The target is an IS6 family transposase from the TACK group of archaea, possibly just one domain of the protein.

Target sequence: MKIVLESRYRRCIAIDETKLKVKKTVVYVWSAVDVDSSELLVLEASYGRSCLNKLKFIKKVLKLCLNKPKIIVDRSP

The binder is a helical miniprotein of 87 residues.

Starting binder sequence: MEEEIKKEIAKKLEDFKKQFKIKKERLKELGGEEAKMVIKFADRILEKIEARAKNKDLRSLKSAYSTALDLMNLLIFIIKALEEEEQ

In silico complex, binder last:
Amino acid sequence: MKIVLESRYRRCIAIDETKLKVKKTVVYVWSAVDVDSSELLVLEASYGRSCLNKLKFIKKVLKLCLNKPKIIVDRSP
Amino acid sequence: MEEEIKKEIAKKLEDFKKQFKIKKERLKELGGEEAKMVIKFADRILEKIEARAKNKDLRSLKSAYSTALDLMNLLIFIIKALEEEEQ
Repeated sequence: MKIVLESRYRRCIAIDETKLKVKKTVVYVWSAVDVDSSELLVLEASYGRSCLNKLKFIKKVLKLCLNKPKIIVDRSP
Repeated sequence: MEEEIKKEIAKKLEDFKKQFKIKKERLKELGGEEAKMVIKFADRILEKIEARAKNKDLRSLKSAYSTALDLMNLLIFIIKALEEEEQ
């Protein structure tokens, strides 16, 4: 039996980019939180932080939304 | 039918916790400050997973398991990165 999260109306999504140094390699951790429910929607790692990486992550988040939510993006140094 | 799905998700969450402990032990073996930081981060996310799962309704359980899958994938990614640097 496949477990699937249902899409919901979401007013505002906070997206965070966190940099993790793993010895000589840098890993970027992306998280998306529904501001109203405090629900952690998506958590993902990547080696890059390009526009393509960001767009791919946002597309995953939007699949969990019935609407176009307000997106707040915060970047960690 | 809903109760059967809840029972299945609860079982998957228990299986996840076993795998999570295994991945933490692997991170400890790899060692270093980086592994300690990852373990600390992962433990904080586990707390969120467990808090959500306490609600026991279907939606909360699905949400908890979705986060658990993401966390497992993250740990696998980081462990591979650490292992590749040791080669």

The site spans the target's N-terminal loop, strands that present V22, V27, V29, L43 and A45, and loops carrying K23, K24, E39, L40 and Y47. The binder's helix 3 lies along this surface, flanked by contacts from helices 1 and 2. All structures and binding effects here, however reasonable they look, are computed predictions and have not been measured.

## Mutant 1

I9->F/D70->R/E84->Q is far inferior to the starting design by the score. No reliable bound arrangement emerges, so only the old contacts can be read. Binder I9 in helix 1 rests on target I3. In helix 3, D70 hydrogen bonds to the backbone of target L43, and E84 only grazes target Y47. A long, positive arginine is an unlikely substitute for that short hydrogen bond acceptor, but the three changes cannot be separated.

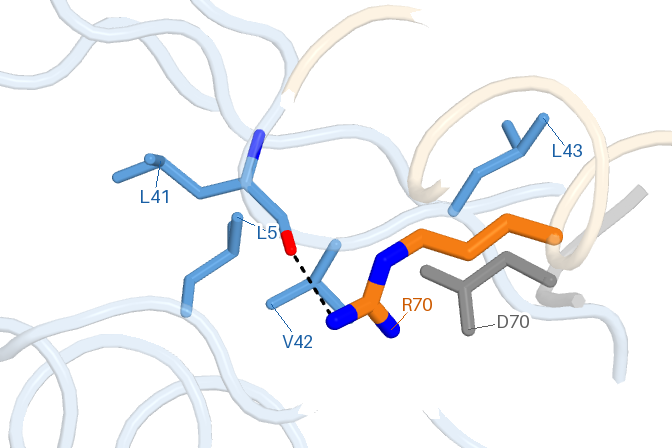
D70->R near target L5, L41, V42 and L43, with the old side chain in gray, the new one in orange and target residues in blue. Each close-up shows one of several predicted models, with close polar atoms joined by dashes; only those that persist from model to model count as bonds in the text.

## Mutant 2

By the score, L30->R/T67->K/L74->F is also far inferior to the start, and its placement on the target is uncertain. Originally, binder L30 in helix 1 just brushes target K23. In helix 3, T67 lies against target L40 and hydrogen bonds to its backbone, while L74 covers target V29, L43 and A45. Lysine may be too long for the threonine's close fit, though any of the changes could contribute.

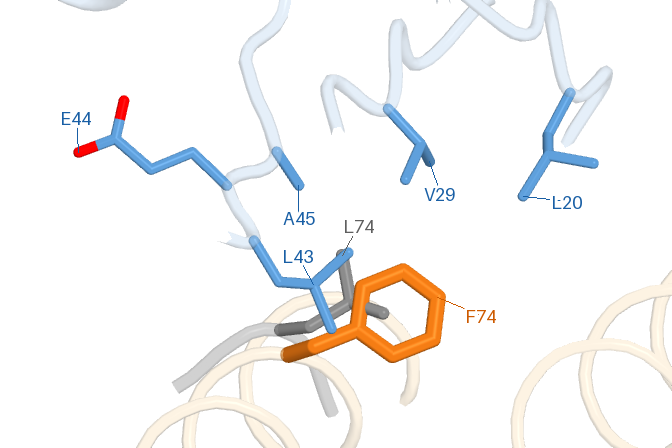
L74->F beside target L20, V29, L43, E44 and A45.

## Mutant 3

F77->E alone gives a mutant far inferior by the score, with no dependable model of the complex. Binder F77 in helix 3 spreads its ring over target V27, A45, S46 and Y47. Glutamate probably fails here because it removes a broad nonpolar face and brings a charge to a largely hydrophobic patch.

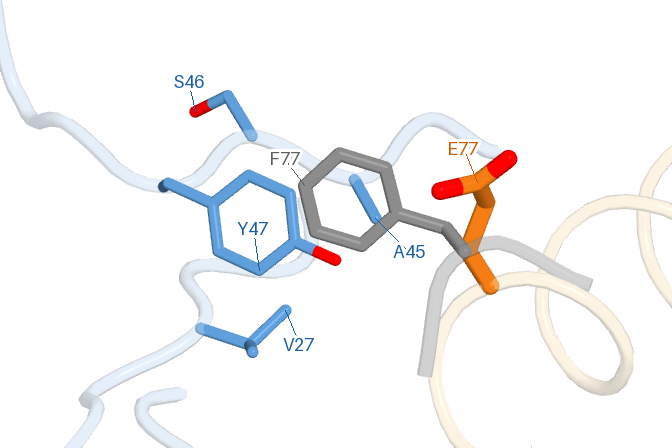
F77->E with target V27, A45, S46 and Y47.

## Mutant 4

A81->I is superior to the start by the score. One turn beyond F77 in helix 3, the alanine hardly reaches target V22 and Y47. Isoleucine sits against both and adds target T25, which suggests that it fills a space the methyl group leaves open. Binder R52 also gains hydrogen bonds to the backbone of target S37 and S38. This mutant becomes the best design so far.

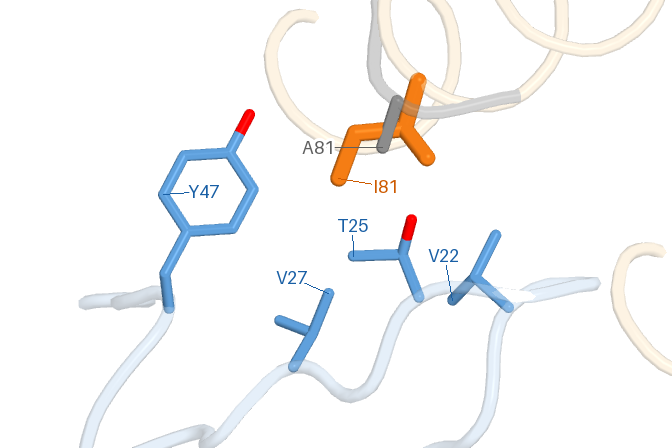
A81->I among target V22, T25, V27 and Y47.

## Mutant 5

With D70->G, the mutant is far inferior by the score to the best design so far, and the complex cannot be modelled with confidence. Glycine has no side chain to take over the aspartate's packing on target L43 or its hydrogen bond to that residue's backbone. It also tends to destabilize helices, so both lost contact and a looser helix 3 may be responsible.

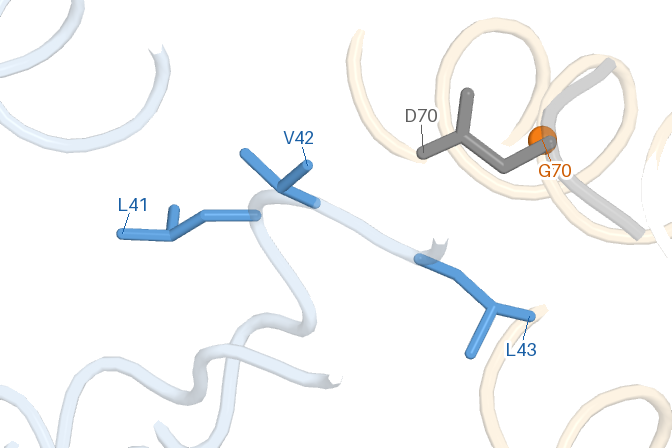
D70->G next to target L41, V42 and L43.

## Mutant 6

The score rates K12->M/F77->I/E85->W inferior to the best design so far. In helix 1, methionine keeps the lysine's contact with target I3. In helix 3, I77 retains only target Y47 of the ring's partners, and W85 still lies on target K23 and K24 but lacks the glutamate's hydrogen bonds to T25 and the K24 backbone.

Elsewhere, binder E34 gains a salt bridge to target K23, while binder I5, F41 and K62 lose contact with target M1, V29 and E6, respectively. The losses at 77 and 85 are plausible causes, but neither is isolated.

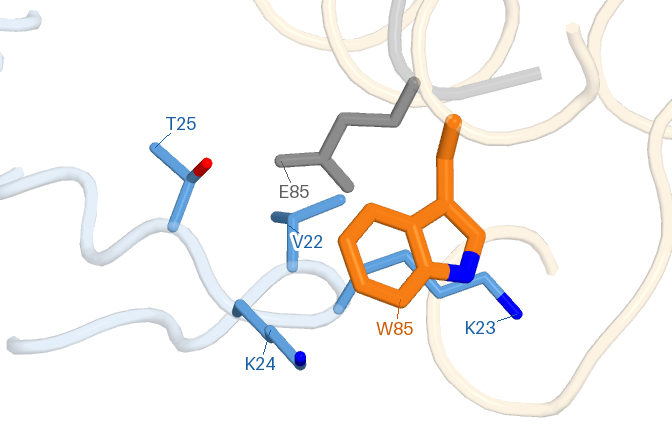
E85->W alongside target V22, K23, K24 and T25.

## Mutant 7

F41->E is inferior by the score. From helix 2, the phenylalanine leans on target V29 and L43, whereas glutamate finds no lasting partner. Binder I45 and L71 also leave target L43, and binder R52 loses its bond to the target S38 backbone, although binder M37 picks up target L20. The ring appears to hold together a hydrophobic cluster that a carboxylate cannot support.

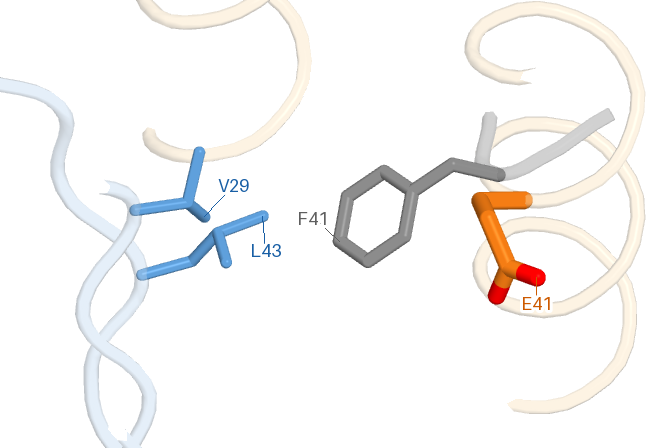
F41->E opposite target V29 and L43.

## Mutant 8

I81->N leaves the design far inferior by the score, without a trustworthy bound structure. The isoleucine is nestled against target V22, T25 and Y47. Asparagine is roughly as large, but its amide needs hydrogen bond partners and is costly to shield from water. Since even alanine permits a modelled complex, polarity is a likelier problem than lost bulk.

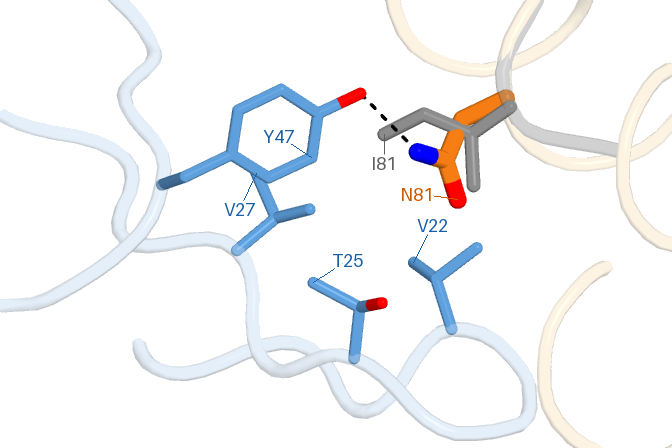
I81->N surrounded by target V22, T25, V27 and Y47.

## Mutant 9

R59->Y is far superior by the score. Early in helix 3, the arginine forms a salt bridge with target E39 but also sits close to the positive charges of target R8 and R10. Tyrosine packs against target L5, R8 and E39 and hydrogen bonds to R10 and E39. Relief of repulsion, together with a ring that offers both packing and a hydroxyl, probably explains the gain.

Binder K62 adds a hydrogen bond to the target V4 backbone, while binder R52 loses its bond to the target S38 backbone. The best design so far now carries I81 and Y59.

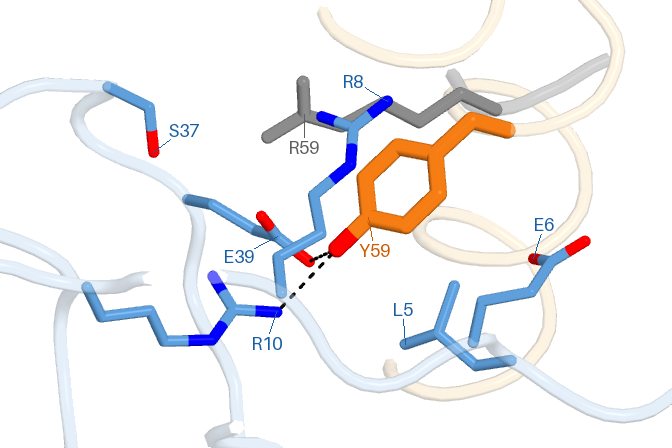
R59->Y amid target L5, E6, R8, R10, S37 and E39.

## Mutant 10

By the score, K48->R/Y65->H/L74->F is superior to the best design so far. In helix 2, K48 has no persistent partner, but arginine hydrogen bonds to the target S38 backbone and lies against target L40. In helix 3, H65 has only a faint contact with target I3, where the tyrosine packs properly. F74 keeps target V29 and A45 but gives up L43.

The arginine's new contacts are an attractive explanation, though the credit cannot be assigned. L74->F is evidently acceptable in this setting, which shifts suspicion in mutant 2 toward the other changes. All three are carried forward.

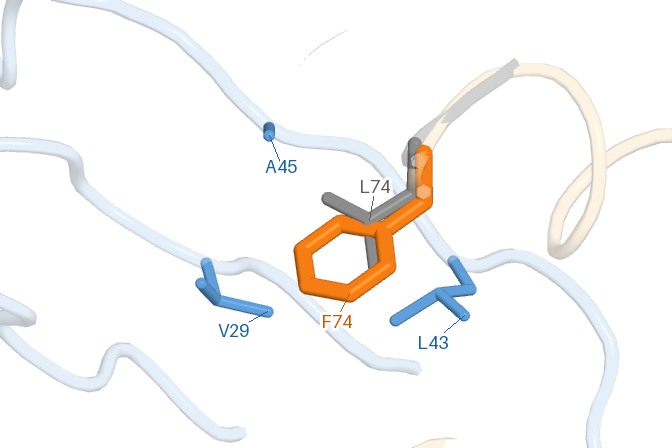
L74->F facing target V29, L43 and A45.

## Mutant 11

N55->K is about level with the best design so far by the score. Neither side chain at this helix 2 position holds a contact with the target, so the added charge seems to matter little. Binder E85 gains a hydrogen bond to the target T25 backbone, and binder K62 stops packing against target V4. The change is not kept.

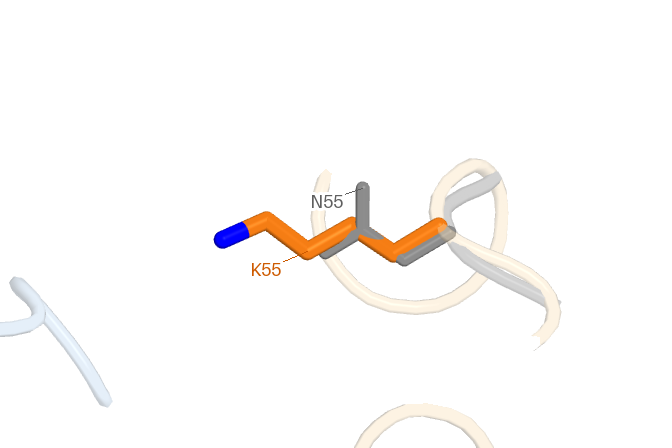
N55->K, with no target residue near enough to be drawn.

## Mutant 12

The score finds M37->E/R52->V/D70->Q roughly equivalent to the best design so far. In helix 2, E37 settles on target L20, which methionine only skims, and V52 stays against target E39 but drops the arginine's bond to the S37 backbone. In helix 3, Q70 preserves the hydrogen bond to the target L43 backbone, adds one to the L41 backbone and packs on V42 instead of L43. Smaller gains and losses occur elsewhere.

Unlike glycine or arginine, glutamine retains a side-chain oxygen that can accept a hydrogen bond, which may be why it is tolerated. Opposing effects could also be cancelling, and none of these changes is adopted.

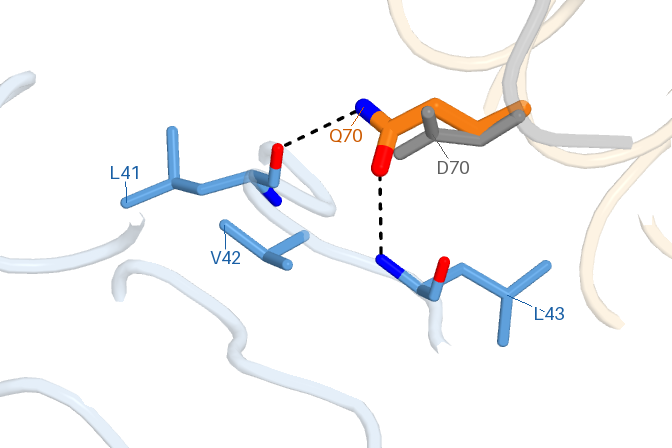
D70->Q along target L41, V42 and L43.

## Mutant 13

K62->R proves inferior by the score. The helix 3 lysine lies along target I3, V4 and L5, hydrogen bonds to the V4 backbone and forms a salt bridge with E6. Arginine keeps only I3. Binder K12 also loses target I3, and binder S63 no longer packs on target E39. The charge is unchanged, so the fit of the lysine's slender chain and compact amino group seems important.

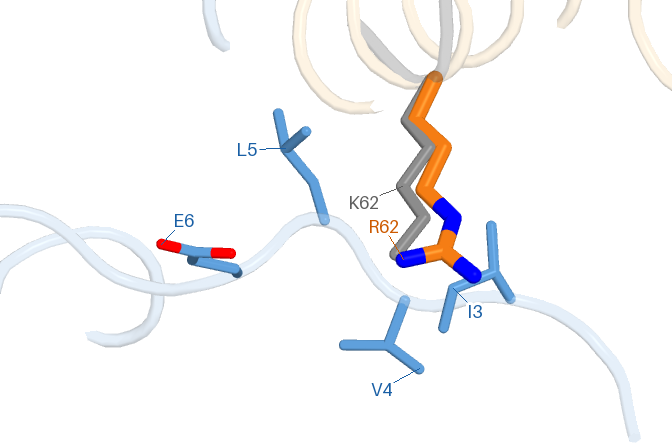
K62->R by target I3, V4, L5 and E6.

## Mutant 14

E34->T makes little difference by the score. In helix 2, the glutamate rests on target K23 and hydrogen bonds to its backbone. Threonine instead rests on target V22 and bonds to the K21 backbone. One set of contacts apparently substitutes for the other, and E34 stays.

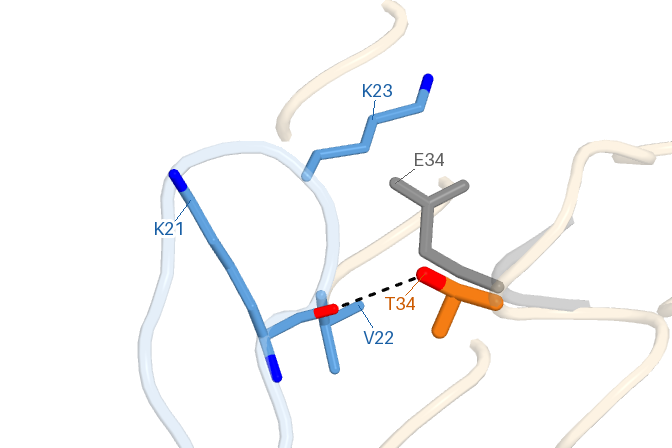
E34->T close to target K21, V22 and K23.

## Mutant 15

Judged by the score, I45->A is inferior to the best design so far. The helix 2 isoleucine packs against target L40, which alanine can scarcely reach. Binder F41 and L71 gain contact with target V29 and L43, respectively, while binder F77 loses target S46. These adjustments do not seem to repay the loss of hydrophobic cover on L40.

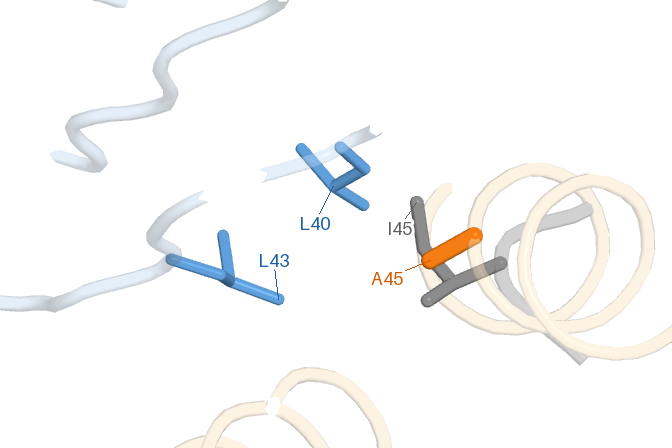
I45->A across from target L40 and L43.

## Mutant 16

K62->V comes out inferior by the score. Valine still touches target I3 and L5, but it loses V4 and can make neither the backbone hydrogen bond nor the salt bridge to E6. Binder S63 again stops packing on target E39. Both valine and arginine forfeit the same polar links, which suggests that these are much of the lysine's value.

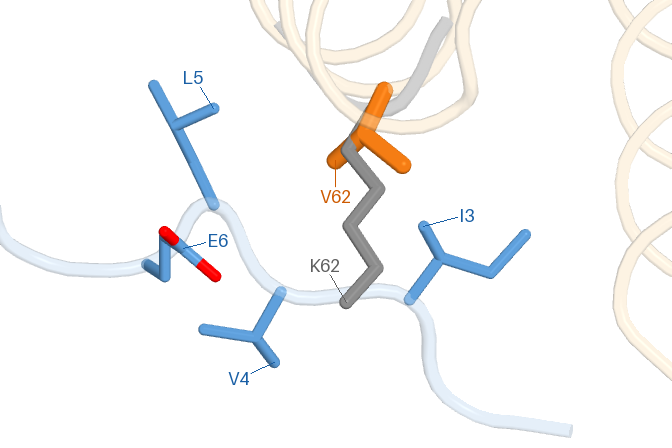
K62->V with target I3, V4, L5 and E6.

## Mutant 17

F77->T is inferior by the score. Threonine keeps only a marginal contact with target Y47 and loses V27, A45 and S46. Isoleucine in mutant 6 similarly retreats to Y47, so short, branched side chains appear unable to span this patch. The penalty is milder than for glutamate, perhaps because threonine brings no charge.

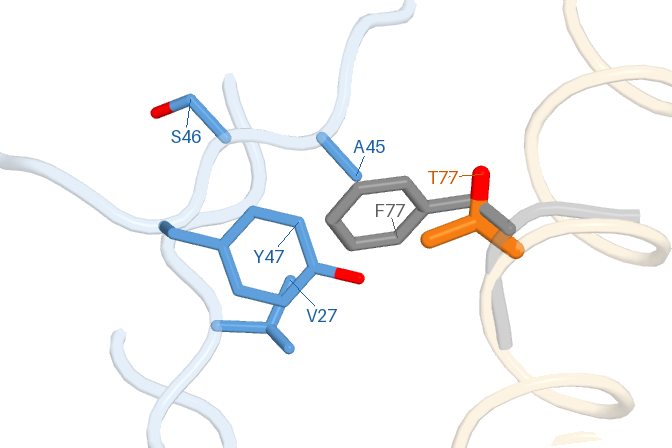
F77->T near target V27, A45, S46 and Y47.

## What the target wants

The best design overall is mutant 10, which carries K48->R/R59->Y/Y65->H/L74->F/A81->I. It is far superior to the start by the score, and its interface is predicted with confidence.

Final binder sequence: MEEEIKKEIAKKLEDFKKQFKIKKERLKELGGEEAKMVIKFADRILERIEARAKNKDLYSLKSAHSTALDLMNFLIFIIKILEEEEQ

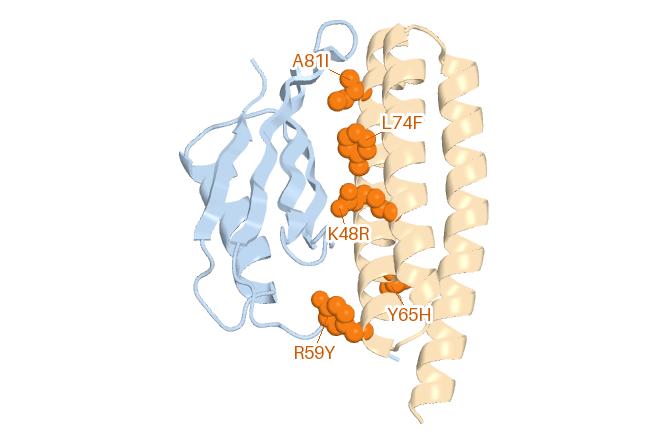
The whole final complex, with the target in pale blue, the binder in pale orange and side chains that differ from the start as orange spheres.

The predictions favor an interface carried by helix 3 and supported by helix 2. On the hydrophobic side, they favor a broad ring at binder position 77 over target V27, A45 and Y47, and a sizeable nonpolar residue at 81 against target V22 and T25. Binder F41 and I45 cover target L43 and L40, and position 74 accommodates leucine or phenylalanine.

On the polar side, they favor tyrosine at binder 59 beside target R8, R10 and E39, and lysine at 62 to reach target E6 and the V4 backbone. Position 70 seems to need a hydrogen bond to the target L43 backbone, from aspartate or possibly glutamine. Binder R48, T67 and E85 add further hydrogen bonds, though none is tested alone, while positions 34 and 55 show some freedom.

The predictions argue against acidic residues at binder 41 and 77, a polar amide at 81, small side chains at 45 and 77, glycine at 70, arginine or valine at 62, and a positive charge at 59 facing the target's arginines.